# A minibinder for a heavy metal transport/detoxification protein

The target is a heavy metal transport/detoxification protein from Pseudomonadota.

Target sequence: MQLTIDVENIKCGGCAGSIKKGLSEDPRVQSVEVDVAEGRVSVEAGEDIRAELVARLTKLGYPEKGSVEGMQALKAKAKSFVSCAVGRMGDDK

Starting binder sequence: QNRARRRRRRRQKREMLREIRETIDELREYYDEAREAGDEDEAEEVLETIEELRRAYAIIAAQ

Here is the predicted structure of the unmutated complex.
């Protein structure tokens, strides 16, 4: 079944790579696609694990749109910048 | 083709660095509020978040 989550903080292809890797660790996840422009994560899963995917995305720095504000939003943003910085290290100049 | 890609990357870099600085500025307000309230646990969490952003800033700036 396809699960779609609109998230904050996706900035570049490095973020997309981190999301795909982080969600694919769950054996119930069959495939992950990330639309950077729309901030959309699409997951093909064998079960309805939407709540668990949202929780995992939040820990990675990509909370569902509108789900966090204030200090929680700033914490998530910090994690997303670390993720994007690491993802960019694989790119040559 | 490669020039356009490099120009886009440099613009993205500058925008990310600016966002990081703005985020740190917001966190300083949260730090001040936590310290004024005597909430040492919250103040520590804010400092840890600032440190994460400083690390990300350094990595991105070096790219």
């Amino acid at each position: 079944m396809q699960l779609t989550i609109d998230v904050e903080n996706i900035k570049c292809g490095g973020c997309a790579g981190s999301i795909k890797k982080g969600l694919s660790e769950d054996p119930r996840v069959q495939s992950v696609e990330v639309d950077v422009a729309e901030g959309r994560v699409s997951v093909e899963a064998g079960e309805d694990i939407r709540a668990e995917l949202v929780a995992r995305l939040t820990k990675l720095g990509y909370p569902e749109k509108g789900s966090v504000e204030g200090m929680q939003a700033l914490k998530a943003k910090a994690k997303s910048f670390v993720s994007c910085a690491v993802g960019r290290m694989g790119d040559d100049k | 083709q490669n020039r356009a890609r490099r120009r886009r990357r440099r613009r993205q870099k500058r925008e990310m660095l600016r966002e990081i600085r703005e985020t740190i500025d917001e966190l300083r307000e949260y730090y001040d509020e936590a310290r004024e309230a005597g909430d040492e646990d919250e103040a520590e969490e804010v400092l840890e978040t600032i440190e994460e952003l400083r690390r990300a800033y350094a990595i991105i700036a070096a790219q």

All structures and binding outcomes here are computer predictions, reflecting a model's judgement of the interface and no measurement.

## The two binder helices

The first variant, E52G+I59V, alters the second helix of the starting binder, which serves as the reference. Binder Glu52 forms a salt bridge with target Lys79, and binder Ile59 rests on target Ala85. The variant ranks worse. Gly52 only grazes target Val82, while Val59 keeps Ala85 and adds target Met89. Glycine removes a side chain and tends to loosen helices, a plausible cause, although either mutation could be responsible.

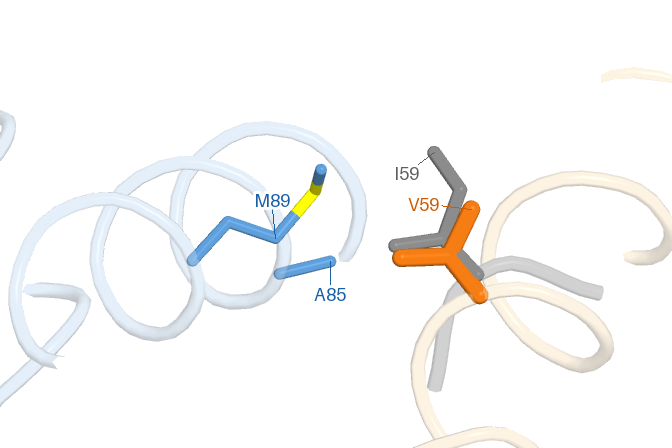
I59V beside target Ala85 and Met89, with the old side chain gray, the new one orange and target residues blue. The close-ups each come from a single predicted structure, whose polar contacts are dashed; the text goes by what most predictions agree on, which may be fewer bonds.

M16V+E52I replaces the same glutamate along with Met16, which reaches from the first helix to target Phe81, Cys84 and Arg88. The ranking is about the same, so the reference stays. Val16 touches target Phe81 and Met89, and Ile52 brushes target Ala78 and Val82. Unless the two changes offset each other, a smaller hydrophobic residue suffices at 16 and the Lys79 salt bridge is dispensable.

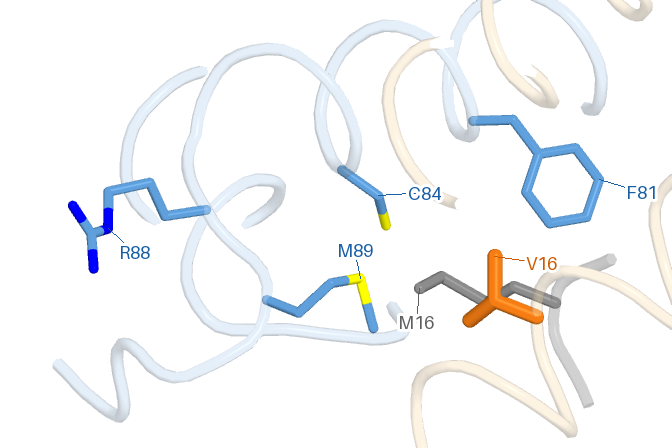
M16V with target Phe81, Cys84, Arg88 and Met89.

In E26Q+T49S, the mutated residues are Glu26, lying against target Leu74, and Thr49, against target Lys75. The pair is predicted to be harmless but is not kept. Gln26 still meets Leu74, suggesting that this contact needs no charge. Ser49 makes only faint contact with target Lys75 and Ala78, while target Met71 trades binder Leu27 for binder Glu42.

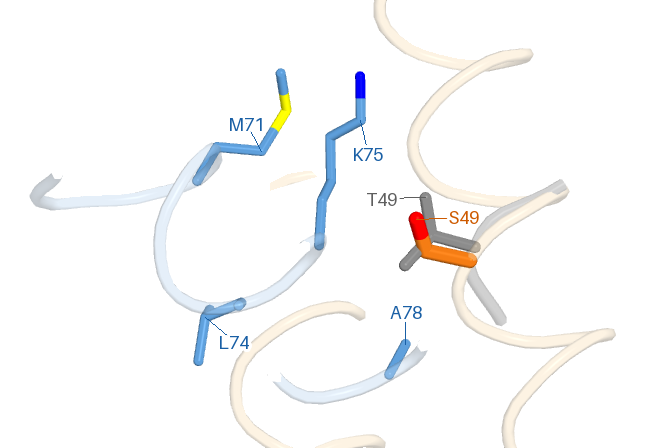
T49S among target Met71, Leu74, Lys75 and Ala78.

Y30F removes the hydroxyl from Tyr30, which covers target Gly70, Met71 and Leu74. The modelled interface is about as good as before, and the reference stands. Phe30 covers the same residues, so the ring probably supplies what matters. Binder Glu52 loses its salt bridge to target Lys79, again at no evident cost.

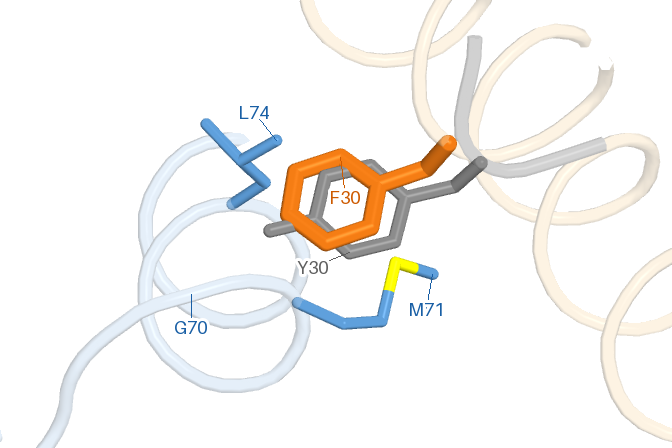
Y30F against target Gly70, Met71 and Leu74.

E19P places proline in the first helix, where Glu19 leans on target Phe81. The variant is a poorer predicted binder. Pro19 still touches Phe81, but binder Met16 no longer does. Proline lacks the backbone NH needed for a helical hydrogen bond and may distort this stretch.

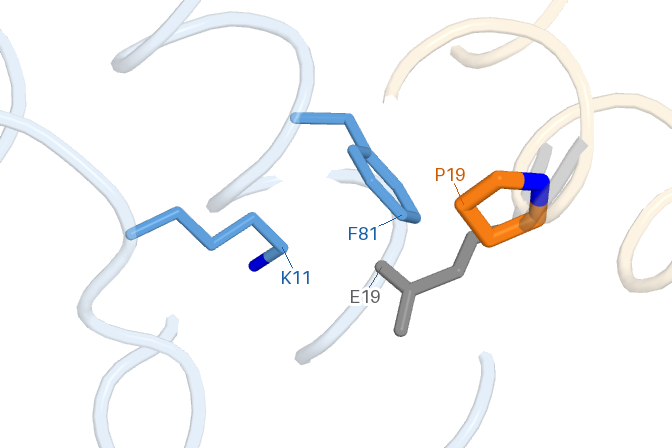
E19P near target Lys11 and Phe81.

R6Q+E52L changes Arg6, which has no lasting contact with the target, and Glu52, the partner of target Lys79. It ranks level with the reference and is not adopted. Gln6 also stays clear of the target, while Leu52 settles against target Val82. A nonpolar contact seems able to stand in for the salt bridge.

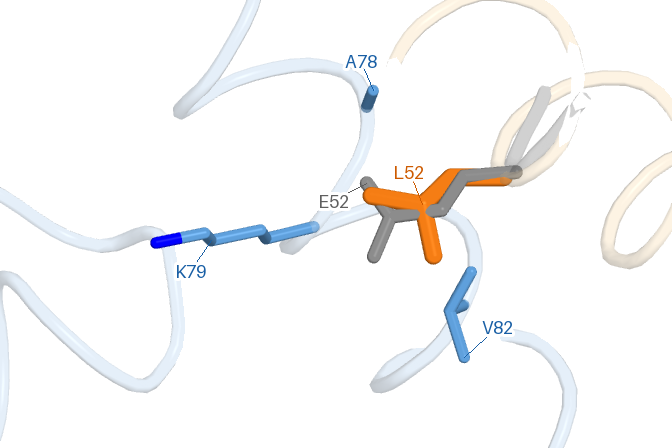
E52L with target Ala78, Lys79 and Val82.

T23Y puts an aromatic ring where Thr23 meets target Lys77. By the model, this variant is less likely to bind. Tyr23 spreads across target Leu74, Lys77, Ala78 and Phe81, but the binder shifts, its Met16 leaving target Cys84 and its Leu27 leaving target Met71. The ring probably needs more room than the original arrangement offers, gaining contacts at the expense of others along the helix.

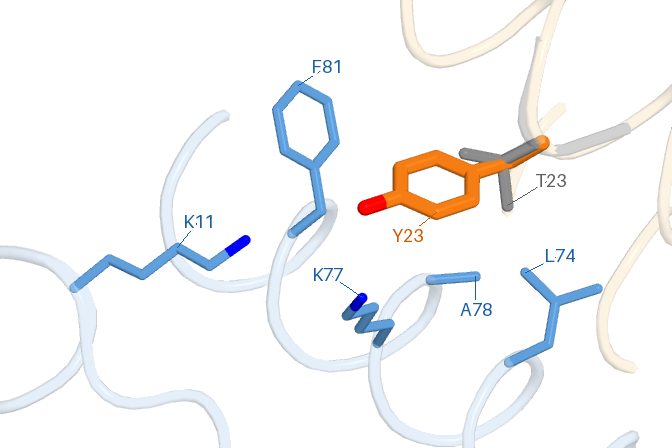
T23Y with target Lys11, Leu74, Lys77, Ala78 and Phe81, the old binder superimposed on the new pose.

## Around target Arg88 and Lys75

Q12E+E40A mutates Gln12, which just reaches target Arg88, and Glu40, which has no steady partner on the target. The modelled interface improves, and this variant becomes the reference. Glu12 forms a salt bridge with Arg88 and touches target Cys12, as binder Met16 now does too. Ala40 stays out of contact. Placing a carboxylate beside the arginine is the likelier explanation, though neither mutation is tested alone.

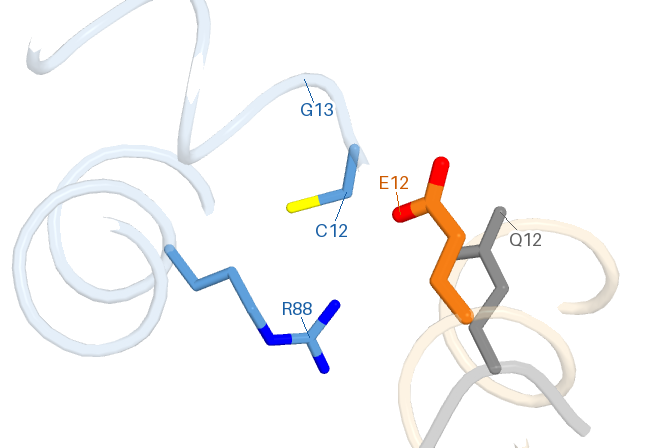
Q12E beside target Cys12, Gly13 and Arg88.

A56W+Q63E is built on this new reference. Ala56 sits against target Phe81 and Val82, and the terminal Gln63 hydrogen-bonds to target Arg88 and the backbone of target Ala85. The combination is predicted to be harmful. Trp56 reaches target Val82, Ala85, Val86 and Met89 but leaves Phe81. Glu63 gains a salt bridge with Arg88, yet gives up the backbone bond and lies near target Asp92. The bulky indole, the lost bond or repulsion between the acids could each contribute.

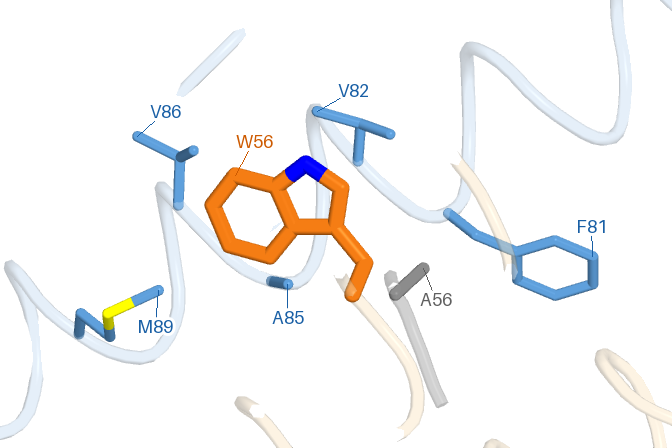
A56W among target Phe81, Val82, Ala85, Val86 and Met89.

E45W replaces Glu45, which lies along target Lys75 and pairs with its charge. The variant ranks far worse. Trp45 contacts target Met71, Gln72 and Lys75 but cannot form the salt bridge. A broader contact surface apparently makes a poor substitute for this particular charge pair.

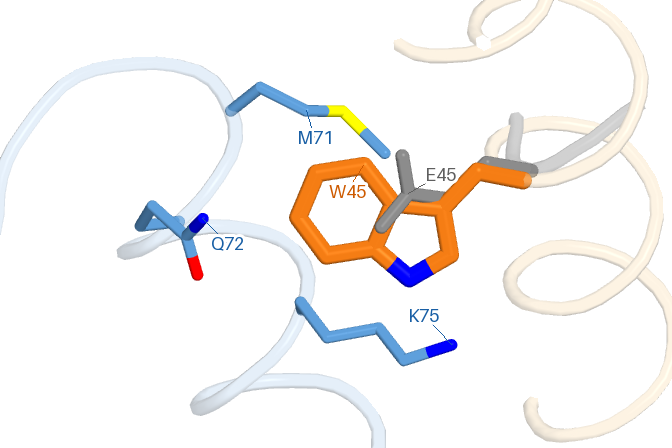
E45W with target Met71, Gln72 and Lys75.

R9I+E52Q removes two charges. In the current reference, Arg9 forms salt bridges with target Asp91 and Asp92 despite being near target Arg88, and Glu52 rests on target Ala78 and Val82. The modelled interface deteriorates. Ile9 scarcely reaches Arg88 and Asp92, and Gln52 only skims target Ala78, Lys79 and Val82. Losing the aspartate pairings is a reasonable explanation, but the looser contact at 52 may share the blame.

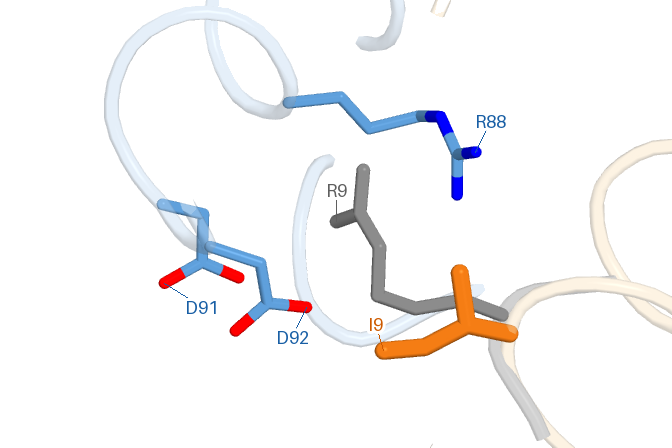
R9I near target Arg88, Asp91 and Asp92.

T23W+Q63W introduces tryptophan at Thr23, next to target Lys77, and at Gln63, the hydrogen-bond partner of target Ala85 and Arg88. The model finds this variant far less likely to bind. It cannot place the binder reliably, so no new contacts can be described. Crowding at 23 would agree with the tyrosine result, although the two mutations cannot be separated.

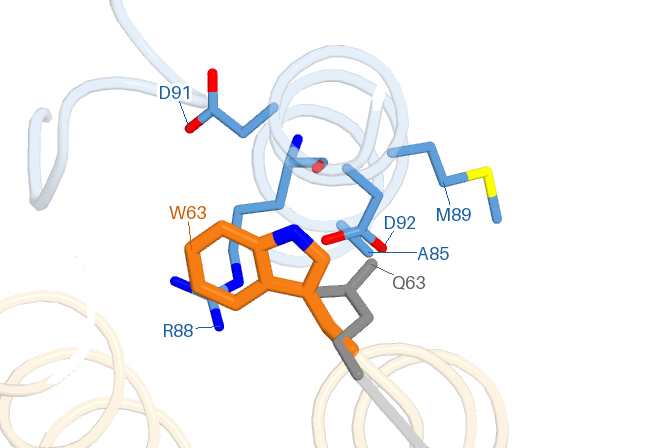
Q63W with target Ala85, Arg88, Met89, Asp91 and Asp92, the variant superimposed on the reference pose.

## The helical face around target Ala78 and Phe81

E52V changes only Glu52, the neighbour of target Ala78 and Val82. The mutation is predicted to be harmless, and the reference is retained. Val52 keeps the Ala78 contact. As the leucine and isoleucine variants suggested, nonpolar carbon appears to serve here as well as glutamate does.

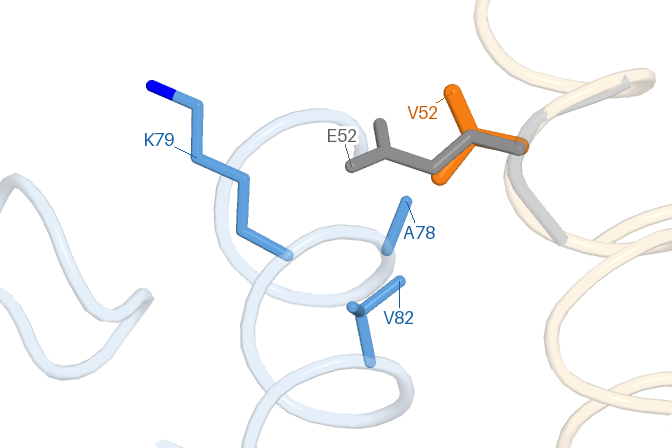
E52V beside target Ala78, Lys79 and Val82.

M16A shortens Met16, which in this reference spans target loop residues Lys11 and Cys12 and target helix residues Phe81, Cys84 and Arg88. The result is a poorer predicted binder. Ala16 retains only Phe81. Given that valine was tolerated in an earlier pair, the site probably needs some hydrophobic bulk, more than a methyl group provides.

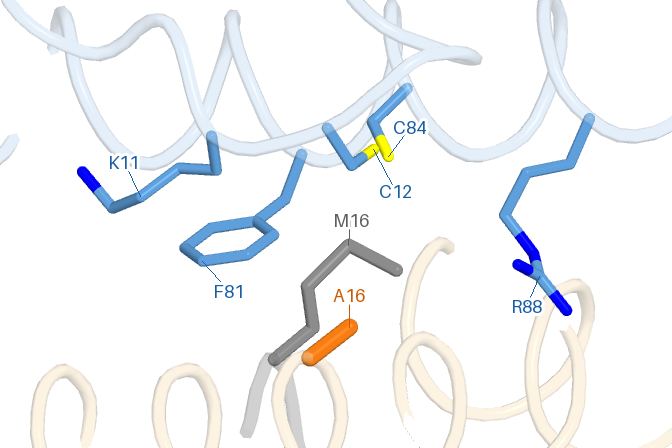
M16A among target Lys11, Cys12, Phe81, Cys84 and Arg88.

T49D puts an acid where Thr49 touches target Lys75. The modelled interface deteriorates sharply. Asp49 hardly meets the lysine and forms no salt bridge. Binder Leu27, Glu45 and Glu52 also lose their packing against target Met71, Lys75 and Ala78, respectively. A short carboxylate may be costly to shield from water here, or may repel Glu45 one turn away. A nearby lysine does not guarantee a useful charge pair.

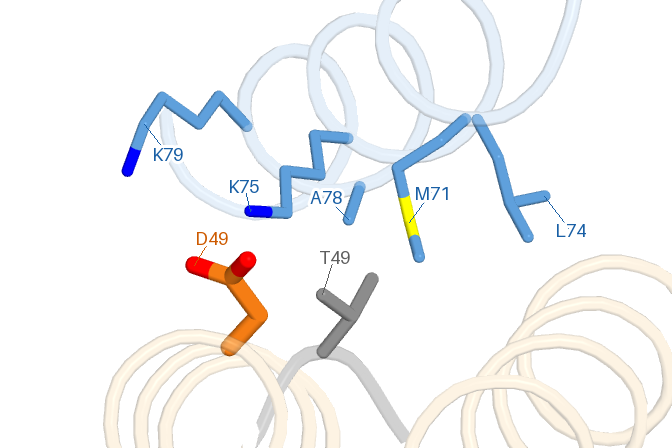
T49D with target Met71, Leu74, Lys75, Ala78 and Lys79.

T49Y+I59V enlarges the same threonine beside target Lys75 and trims Ile59 beside target Ala85. This variant ranks worse. Tyr49 lies against target Lys75 and Lys79, Val59 touches target Ala85 and Met89, and binder Glu52 loses target Ala78. The ring may be too large for a site that accepts threonine and serine. However, both variants containing I59V rank lower, so the valine is also suspect.

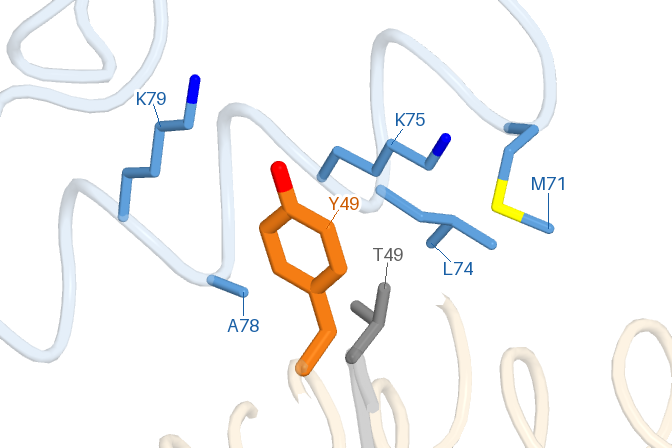
T49Y among target Met71, Leu74, Lys75, Ala78 and Lys79.

M16Q+R55Q substitutes glutamine for Met16, which links the target's Lys11 and Cys12 to its Phe81 region, and for Arg55, which has no persistent target contact. The pair is predicted to be harmful. Gln16 keeps Phe81 and hydrogen-bonds to target Arg88, but binder Glu12 loses both Cys12 and its Arg88 salt bridge. Gln55 remains out of contact. The amide at 16 plausibly suits the site less well than methionine and competes with Glu12, though an effect of R55Q is not excluded.

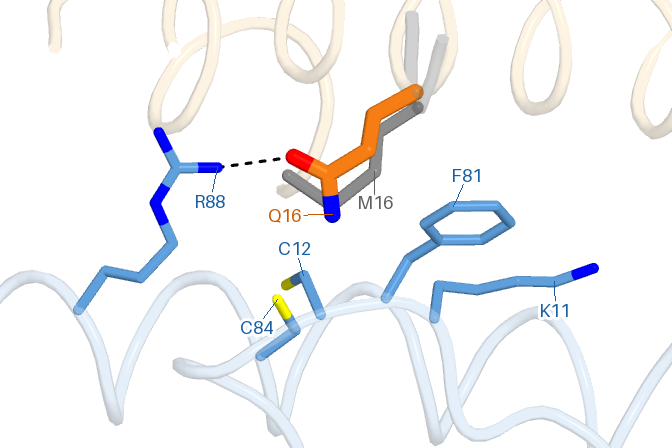
M16Q with target Lys11, Cys12, Phe81, Cys84 and Arg88.

E52D preserves the charge of Glu52 while shortening the chain that lies on target Ala78 and Val82. By the model, binding becomes less likely. Asp52 makes only glancing contact with Val82. Sparse contact cannot be the whole reason, since isoleucine was tolerated with little more. Aspartate probably suffers from combining scant nonpolar surface with a weak preference for helices.

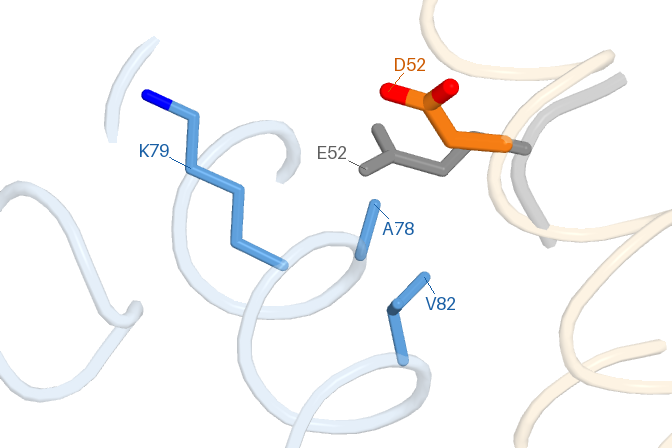
E52D near target Ala78, Lys79 and Val82.

L53A cuts back Leu53, which presses against target Ala78 and Phe81. The variant ranks better and becomes the reference. Ala53 touches those residues only lightly, while binder Thr23 gains Phe81 and binder Met16 loses target Arg88. The contacts do not fully explain the gain. Removing bulk may let Phe81 settle more comfortably between the binder's helices.

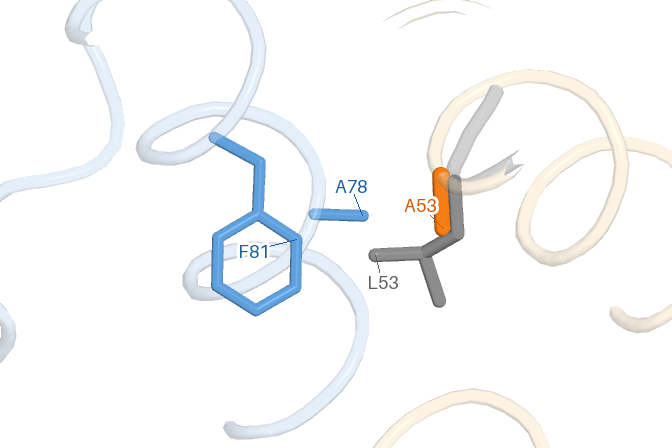
L53A beside target Ala78 and Phe81.

## The interface as a whole

The best design carries Q12E+E40A+L53A. It is a far better predicted binder than the starting design, and its interface is modelled with confidence.

Final binder sequence: QNRARRRRRRREKREMLREIRETIDELREYYDEAREAGDADEAEEVLETIEEARRAYAIIAAQ

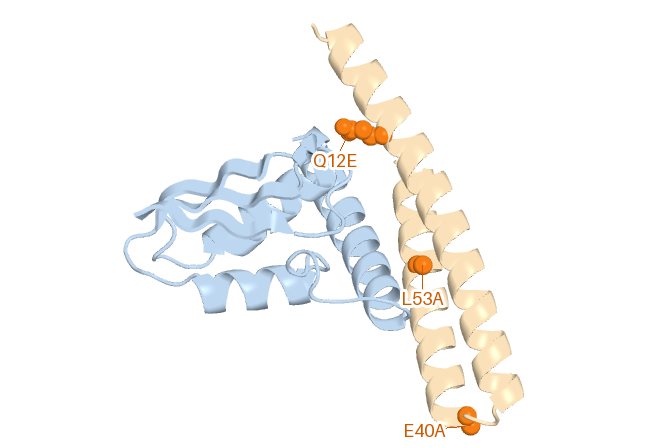
The final complex, with the target pale blue, the binder pale orange and the side chains that differ from the start as orange spheres.

The predictions favor a binder that covers the target's helical face without crowding it. Binder Met16, Glu19, Ile20, Thr23 and Ala56 surround target Phe81. Binder Leu27, Tyr30 and Val46 cover the patch at target Met71 and Leu74, while binder Ile59 and Ile60 meet target Ala85. Among the positions varied, the model prefers a hydrophobic residue larger than alanine at 16, small residues at 23 and 49, and alanine over leucine at 53. It accepts tyrosine or phenylalanine at 30, and glutamate or a branched hydrophobic residue at 52.

Polar contacts flank this core. The clearest preference is for binder Glu45 paired with target Lys75. Evidence from double mutations also supports Arg9 facing target Asp91 and Asp92, Gln63 bonding to target Ala85 and Arg88, and Glu12 beside target Cys12, although the Glu12 salt bridge to Arg88 is absent from the final model.

The predictions disfavor proline at 19, aspartate at 49 or 52, and large aromatic residues at 23 or 45, with weaker evidence against them at 49, 56 and 63. On this target, a side chain that touches more residues often gives a poorer predicted binder than a modest one that fits.